# Side-chain swaps in a minibinder against a Paraburkholderia predicted transcriptional regulator

Target sequence: MTTVTICVESRDAMKAKFVAAMKGEAQGQFITFQSTSDLFRTMTPLRWELIAAMTGAGAMSIRELARRLDREQEQVHEDVRALLNVGVLDHAENEAVVFPYDVVHVDFTIEPKHVEEYRHR

Starting binder sequence: MSSKEIQEILKKMSPNELDKLYEELDKIMDKIEEILEKLAEANPDKKEEIEKLEYELEKAYYAMPNKLYKQLIRLKQ

Computed backbone of the complex, before any changes:
Amino acid sequence: MTTVTICVESRDAMKAKFVAAMKGEAQGQFITFQSTSDLFRTMTPLRWELIAAMTGAGAMSIRELARRLDREQEQVHEDVRALLNVGVLDHAENEAVVFPYDVVHVDFTIEPKHVEEYRHR
Amino acid sequence: MSSKEIQEILKKMSPNELDKLYEELDKIMDKIEEILEKLAEANPDKKEEIEKLEYELEKAYYAMPNKLYKQLIRLKQ
Repeated sequence: MTTVTICVESRDAMKAKFVAAMKGEAQGQFITFQSTSDLFRTMTPLRWELIAAMTGAGAMSIRELARRLDREQEQVHEDVRALLNVGVLDHAENEAVVFPYDVVHVDFTIEPKHVEEYRHR
Repeated sequence: MSSKEIQEILKKMSPNELDKLYEELDKIMDKIEEILEKLAEANPDKKEEIEKLEYELEKAYYAMPNKLYKQLIRLKQ
């Protein structure tokens, strides 16, 4: 079972995780955004539905994905492109795409006027 | 570039080489951000366009480790 954590971290924190992983330290699997605003701008409700459909499903074409979502292929292609650009989705063989995780965990802090403190990792 | 191609590159790269790559990338990012900040100050009427470029630059910076990190984990630690 493979879990990815979607989170918000500074450049320094993200870099530290990557270097630690290179040195052999267990760090888990992360997809990192620069801010909560960027996270929500990228991960729209329809894109969350797309990720849910791809979670644990293996590689598939954009046409097959659009069929499973019952959405227009051009709109799905746009969402796939955006998610590929930020590294949420991966390219696979034959122009297919894949989300190679079984579980998605989300961990971030929002700091409005009455925000609770959130520990950073 | 496929997952297998990325994994082959990572197998050939040492932690010191990756650390050095990041150091050079950070230097380049800092230089570009400095230039964009100066351009925004000098061109208030284009501030929104310049801030969009900064956003896209930072987004690309995060995208690289997002893409490489998952392949590193799959190669084993």

The target was a predicted transcriptional regulator from Paraburkholderia. Its site comprised a helix bearing Arg11, Met14, Phe18 and Met22, a strand from Gln29 to Phe33, and polar flanks around Asp38 and His91. The binder was a helical protein of 77 residues, and each mutant was compared with the parent, meaning the best design at that point. All structures and changes in binding were computed, not measured.

## D19F

Variant D19F behaved as a greatly improved binder in the predictions and became the parent. The starting design could not be placed reliably on the target, whereas in the mutant, Phe19 of binder helix 2 rested against target Phe18, Val19 and Met22. Burying a carboxylate beside such a nonpolar patch is costly, so removing the aspartate may have mattered at least as much as adding the ring.

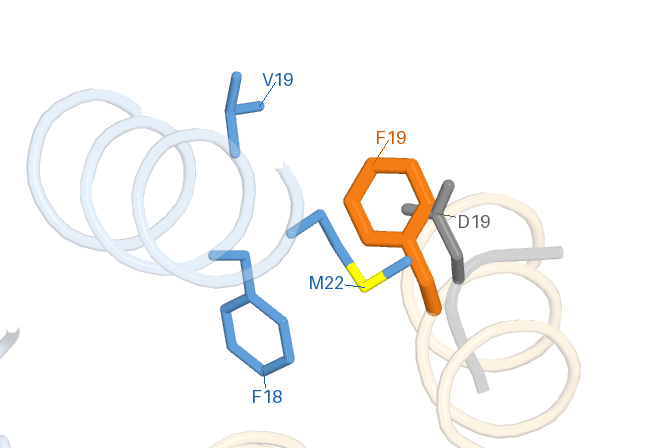
D19F beside target Phe18, Val19 and Met22 (blue), with the old binder laid onto the new pose, the old side chain gray and the new one orange. Throughout, dashed lines are the polar contacts of just the one model drawn; a bond that most other predictions lack is treated as absent in the text.

## L72F

The L72F variant was no different from the parent in predicted binding and was not kept. At this position in binder helix 3, both leucine and phenylalanine touched target Phe18, Ala21 and Met22. The larger ring reached nothing new, while binder Leu68 lost contact with target Phe18, and binder Ile73 with target Gln27. Leucine apparently filled the space well enough.

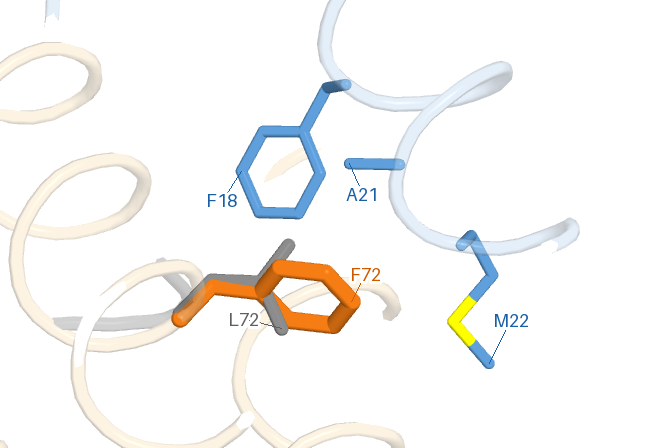
L72F beside target Phe18, Ala21 and Met22.

## Y61W

In a word, the predicted effect of Y61W was neutral, and the parent stood. Tyr61 in binder helix 3 lay against target Arg11. Tryptophan found no lasting partner, although binder Glu58 came to touch target Gln34. The tyrosine contact was probably minor or easily offset.

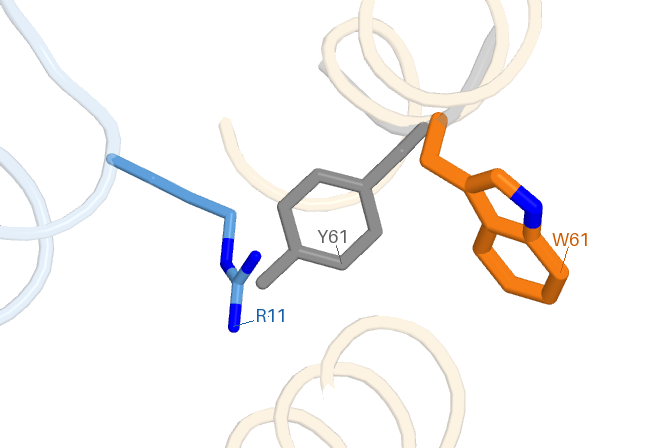
Y61W beside target Arg11.

## N66L

N66L made little difference to modelled binding and was set aside. Asn66 in binder helix 3 touched target Ile31 and Thr32 and hydrogen-bonded to the backbone of Thr32 and Val86. Leucine, whose side chain cannot form such bonds, lay against target Ile31 and Gly87. Among other shifts, new hydrogen bonds from binder Tyr55 to target Asp38 and from binder Tyr62 to target Thr32 may have compensated.

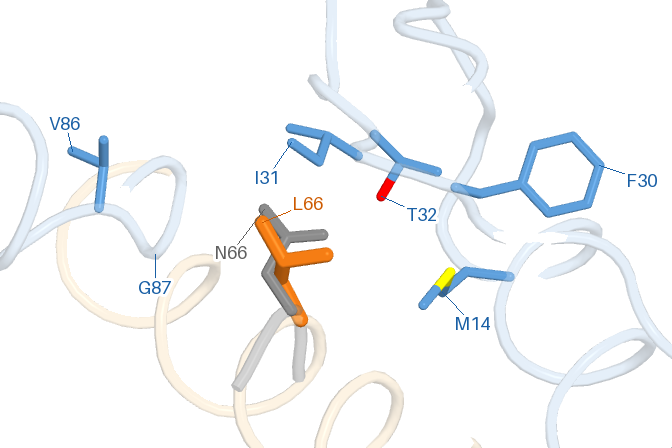
N66L beside target Ile31, Thr32, Val86 and Gly87.

## A63G

Introducing A63G was predicted to raise binding, and the swap joined D19F in the parent. Alanine and glycine at this position in binder helix 3 both only grazed target Asn85 and Val86, so the local contacts did not explain the gain. Elsewhere, binder Tyr22 gained a hydrogen bond to the backbone of target Arg11, and binder Tyr55 shifted from target Gln34 to Arg41. Binder Asp26 lost its salt bridge to target Lys15, and binder Met29 drew away from target Arg11.

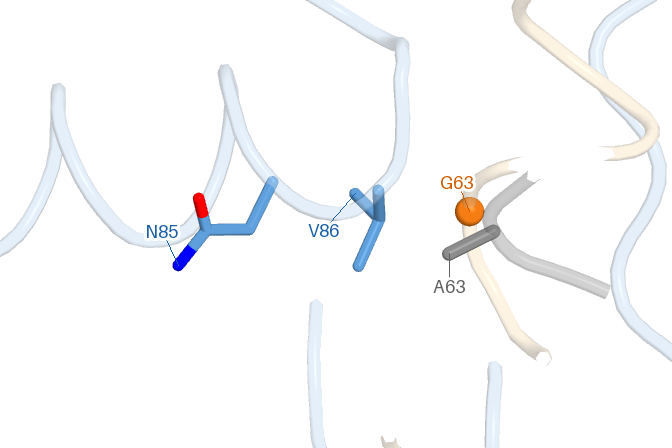
A63G beside target Asn85 and Val86.

## K59R

With K59R in place, the binder was expected to bind about as well as the parent, which was retained. Lys59 in binder helix 3 had no persistent target contact, whereas arginine formed a salt bridge with target Asp38. The bridge between binder Asp26 and target Lys15 also returned. Surface ion pairs often barely repay the cost of displacing water, which may explain the lack of benefit.

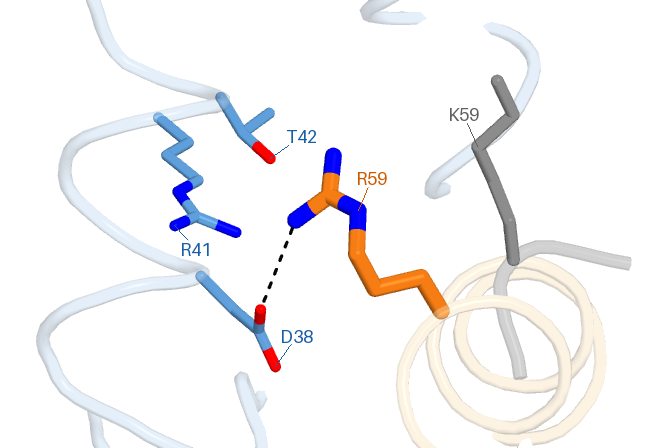
K59R beside target Asp38, Arg41 and Thr42.

## Y69H

Variant Y69H was modelled as a compromised binder and was discarded. Tyr69 in binder helix 3 nestled against target Lys17, Phe18 and Phe30 and hydrogen-bonded to the backbone of target Gly28. Histidine kept only the Phe18 contact. Its smaller, more polar ring probably suited this largely hydrophobic surface less well.

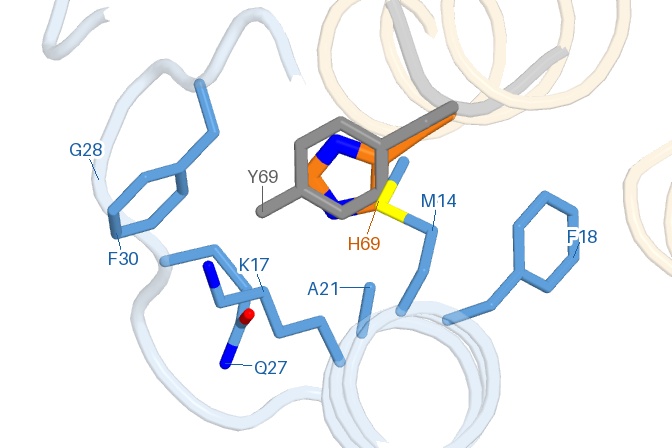
Y69H beside target Lys17, Phe18, Gly28 and Phe30.

## K76L

The K76L variant matched the parent in computed binding and was not adopted. Lys76, near the end of binder helix 3, touched target Met22 and hydrogen-bonded to its backbone. Leucine gave up that bond and contacted target Ala21 as well as Met22, while binder Leu72 lost its hold on Ala21. Nonpolar contact thus seemed to be redistributed more than increased.

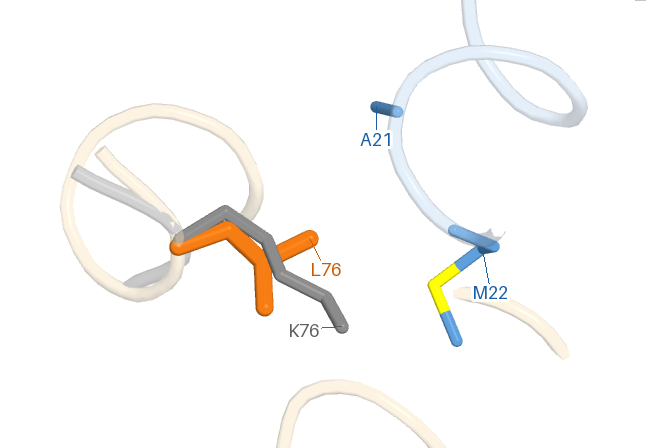
K76L beside target Ala21 and Met22.

## S3K

The prediction for S3K was, in short, worse, so the serine stayed. Ser3 in binder helix 1 sat against target His91 and hydrogen-bonded to it, whereas lysine only brushed target Asn85 and His91. A short hydroxyl side chain presumably met the imidazole at a distance that the long, flexible lysine could not match.

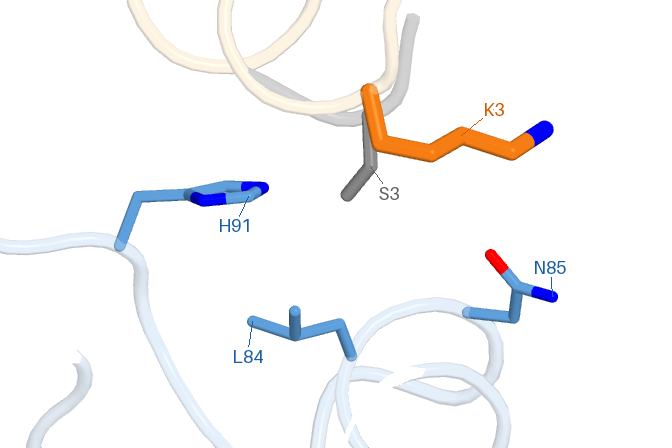
S3K beside target Leu84, Asn85 and His91.

## M29L+K59R

M29L+K59R amounted to no real change in predicted binding, and the pair was not carried forward. In binder helix 2, Leu29 settled against target Arg11, which methionine had only skimmed. Binder Arg59 found no stable partner this time, suggesting that its salt bridge was easily broken. Binder Asp26 also approached the like-charged target Asp12, possibly offsetting any gain in packing.

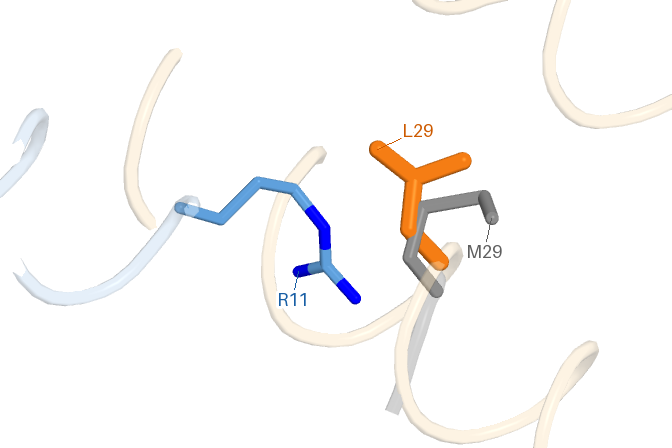
M29L beside target Arg11.

## Y69I

Introducing Y69I was predicted to leave binding intact, and the parent was unchanged. Binder Ile69 lost the tyrosine's contact with target Lys17 and its hydrogen bond to target Gly28, but kept target Phe18 and Phe30 and added Met14. Set against the histidine result, this suggested that hydrophobic packing mattered more here than aromaticity or the hydrogen bond.

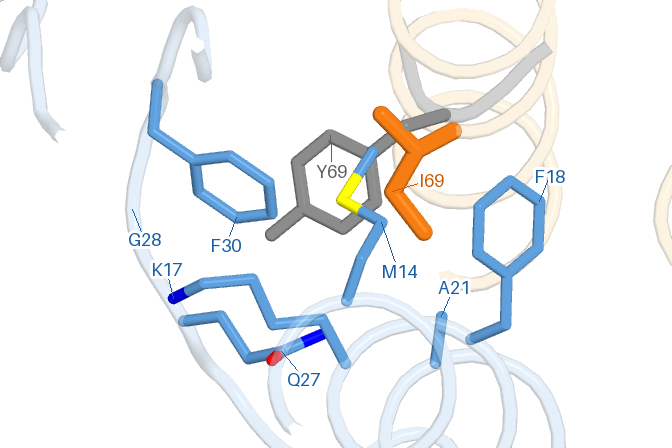
Y69I beside target Met14, Lys17, Phe18, Gly28 and Phe30.

## Q7Y+F19G

With Q7Y+F19G in place, modelled binding was about the same, and neither swap was kept. Tyr7 in binder helix 1 reproduced the glutamine's contact with target His91 and its hydrogen bond to that residue's backbone. Binder Gly19 gave up nearly all the packing against target Phe18, Val19 and Met22, and binder Pro15 also left Met22.

The Phe19 ring was therefore dispensable in this background, consistent with the gain from D19F arising partly from removal of the aspartate. Neither swap was tested alone, however, so compensation by Tyr7 could not be excluded.

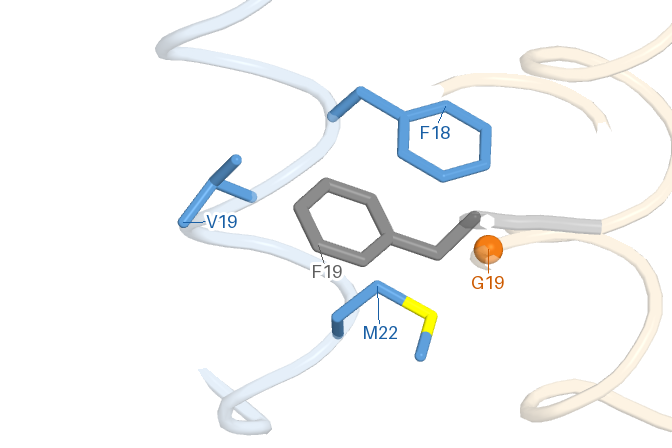
F19G beside target Phe18, Val19 and Met22.

## K59R+P65F

Variant K59R+P65F was predicted to be an improved binder, and both swaps entered the parent. Pro65 in binder helix 3 had touched only target Met14, whereas phenylalanine also reached target Phe18 and Thr32. Binder Arg59 formed a salt bridge with target Asp38 and a hydrogen bond with Thr42, and nearby binder Tyr55 gained hydrogen bonds to target Gln34 and Asp38.

Because K59R alone had been neutral on the same parent, the gain probably required Phe65, either by itself or together with the arginine. The ring may have filled space between the target's helix and strand, and replacing proline may also have steadied the binder helix.

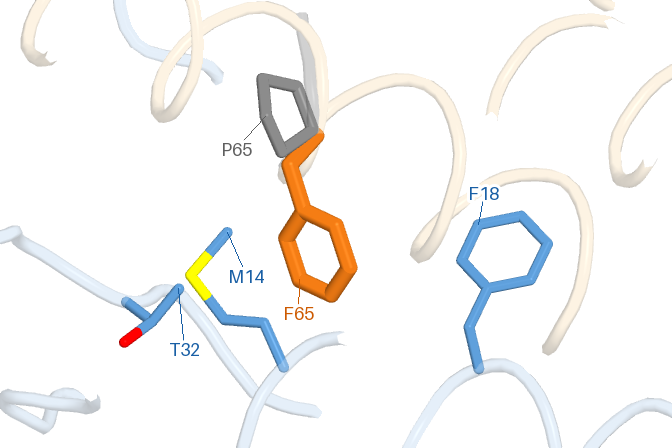
P65F beside target Met14, Phe18 and Thr32.

## Y55K

The Y55K variant was on a par with the parent in predicted binding and was not retained. Tyr55 in binder helix 3 had hydrogen-bonded to target Asp38 and Arg41 and, through its own backbone, to target Gln34. Lysine made only glancing contact with Gln34. Binder Glu58 and Arg59 gained packing against target Gln34 and Asp38, respectively, so neighbours may have made up the loss.

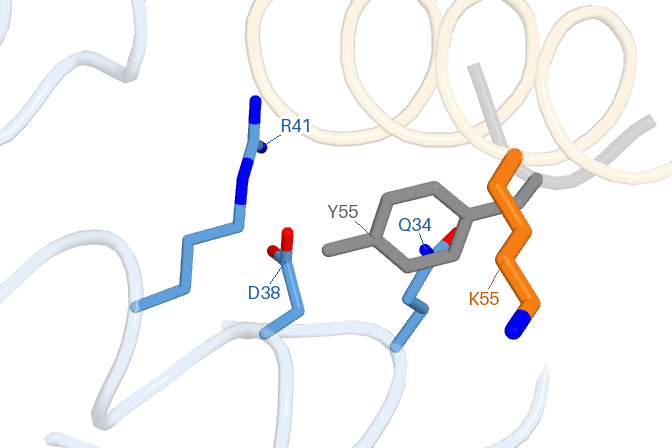
Y55K beside target Gln34, Asp38 and Arg41.

## Y62A+Y69F

The computed outcome of Y62A+Y69F was neutral, and the parent kept both tyrosines. Tyr62 in binder helix 3 had contacted target Arg11, Met14, Thr32, Phe33 and Gln34 and hydrogen-bonded to the backbone of target Glu9 and Arg11. Alanine retained only Phe33. Binder Phe69 lay against target Lys17, Phe18 and Gln27, in keeping with a hydrophobic preference there. Binder Glu58 gained a hydrogen bond to target Ser35, but the contacts did not explain why so large a loss at position 62 was tolerated.

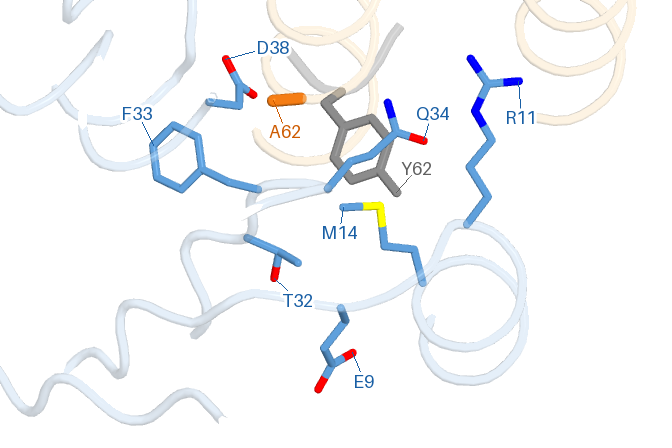
Y62A beside target Glu9, Arg11, Met14, Thr32, Phe33 and Gln34.

## K76L on the K59R+P65F parent

K76L again had no appreciable effect on predicted binding and was left out. Binder Leu76 exchanged the lysine's packing and hydrogen bond at target Met22 for contact with target Ala21, which binder Leu72 once more lost. The two leucines appeared to compete for the same small surface.

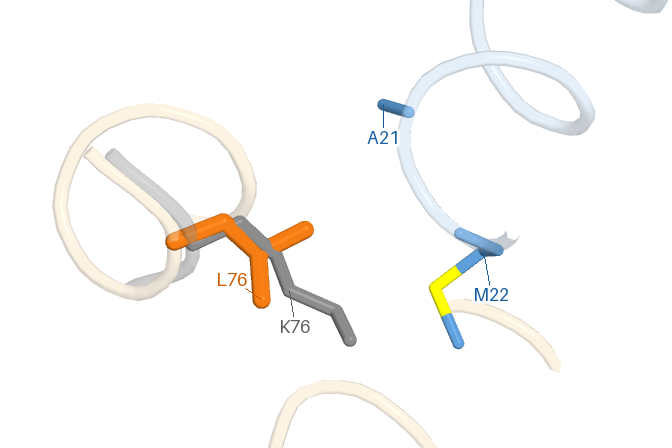
K76L on this parent, beside target Ala21 and Met22.

## The design carrying D19F+K59R+A63G+P65F

The best design overall carried D19F+K59R+A63G+P65F. It was predicted to bind far better than the starting design, and its interface was modelled with confidence.

Final binder sequence: MSSKEIQEILKKMSPNELFKLYEELDKIMDKIEEILEKLAEANPDKKEEIEKLEYELERAYYGMFNKLYKQLIRLKQ

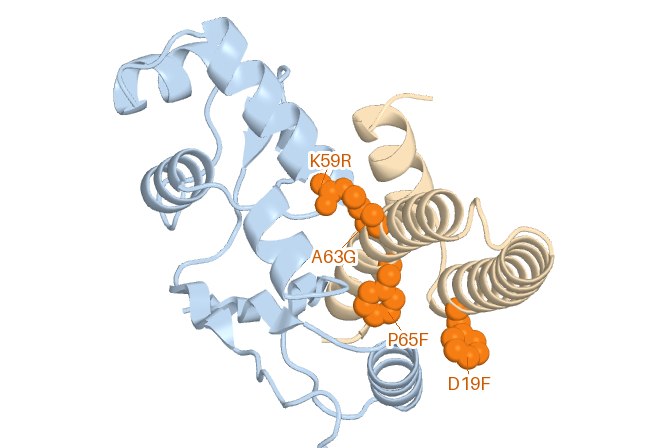
The whole final complex, with the target pale blue, the binder pale orange and the changes D19F+K59R+A63G+P65F as orange spheres.

## What the predictions favored against this target

The modelled interface centred on the nonpolar face of the target helix, from Met14 through Phe18 to Met22, covered by binder Phe19, Tyr22, Phe65, Leu68, Tyr69 and Leu72. The predictions favored an uncharged residue over aspartate at binder position 19, phenylalanine at 65 (tested only alongside Arg59) and a sizeable hydrophobic side chain at 69. Leucine sufficed at 72, and glycine was preferred to alanine at 63 for reasons that remained unclear.

Polar contacts surrounded this core. Binder Ser3 and Gln7 hydrogen-bonded to target His91, binder Asp26, Asp30 and Glu33 paired with target Arg11, and binder Lys70 and Arg74 paired with target Asp90, although none of these charged binder residues was varied. A short hydrogen-bonding side chain appeared to suit position 3, whereas binder positions 55, 61, 62, 66 and 76 tolerated the swaps tried.

Overall, the predictions favored nonpolar coverage around target Phe18 over simply adding surface salt bridges. They disfavored aspartate at binder position 19, histidine at 69 and lysine at 3.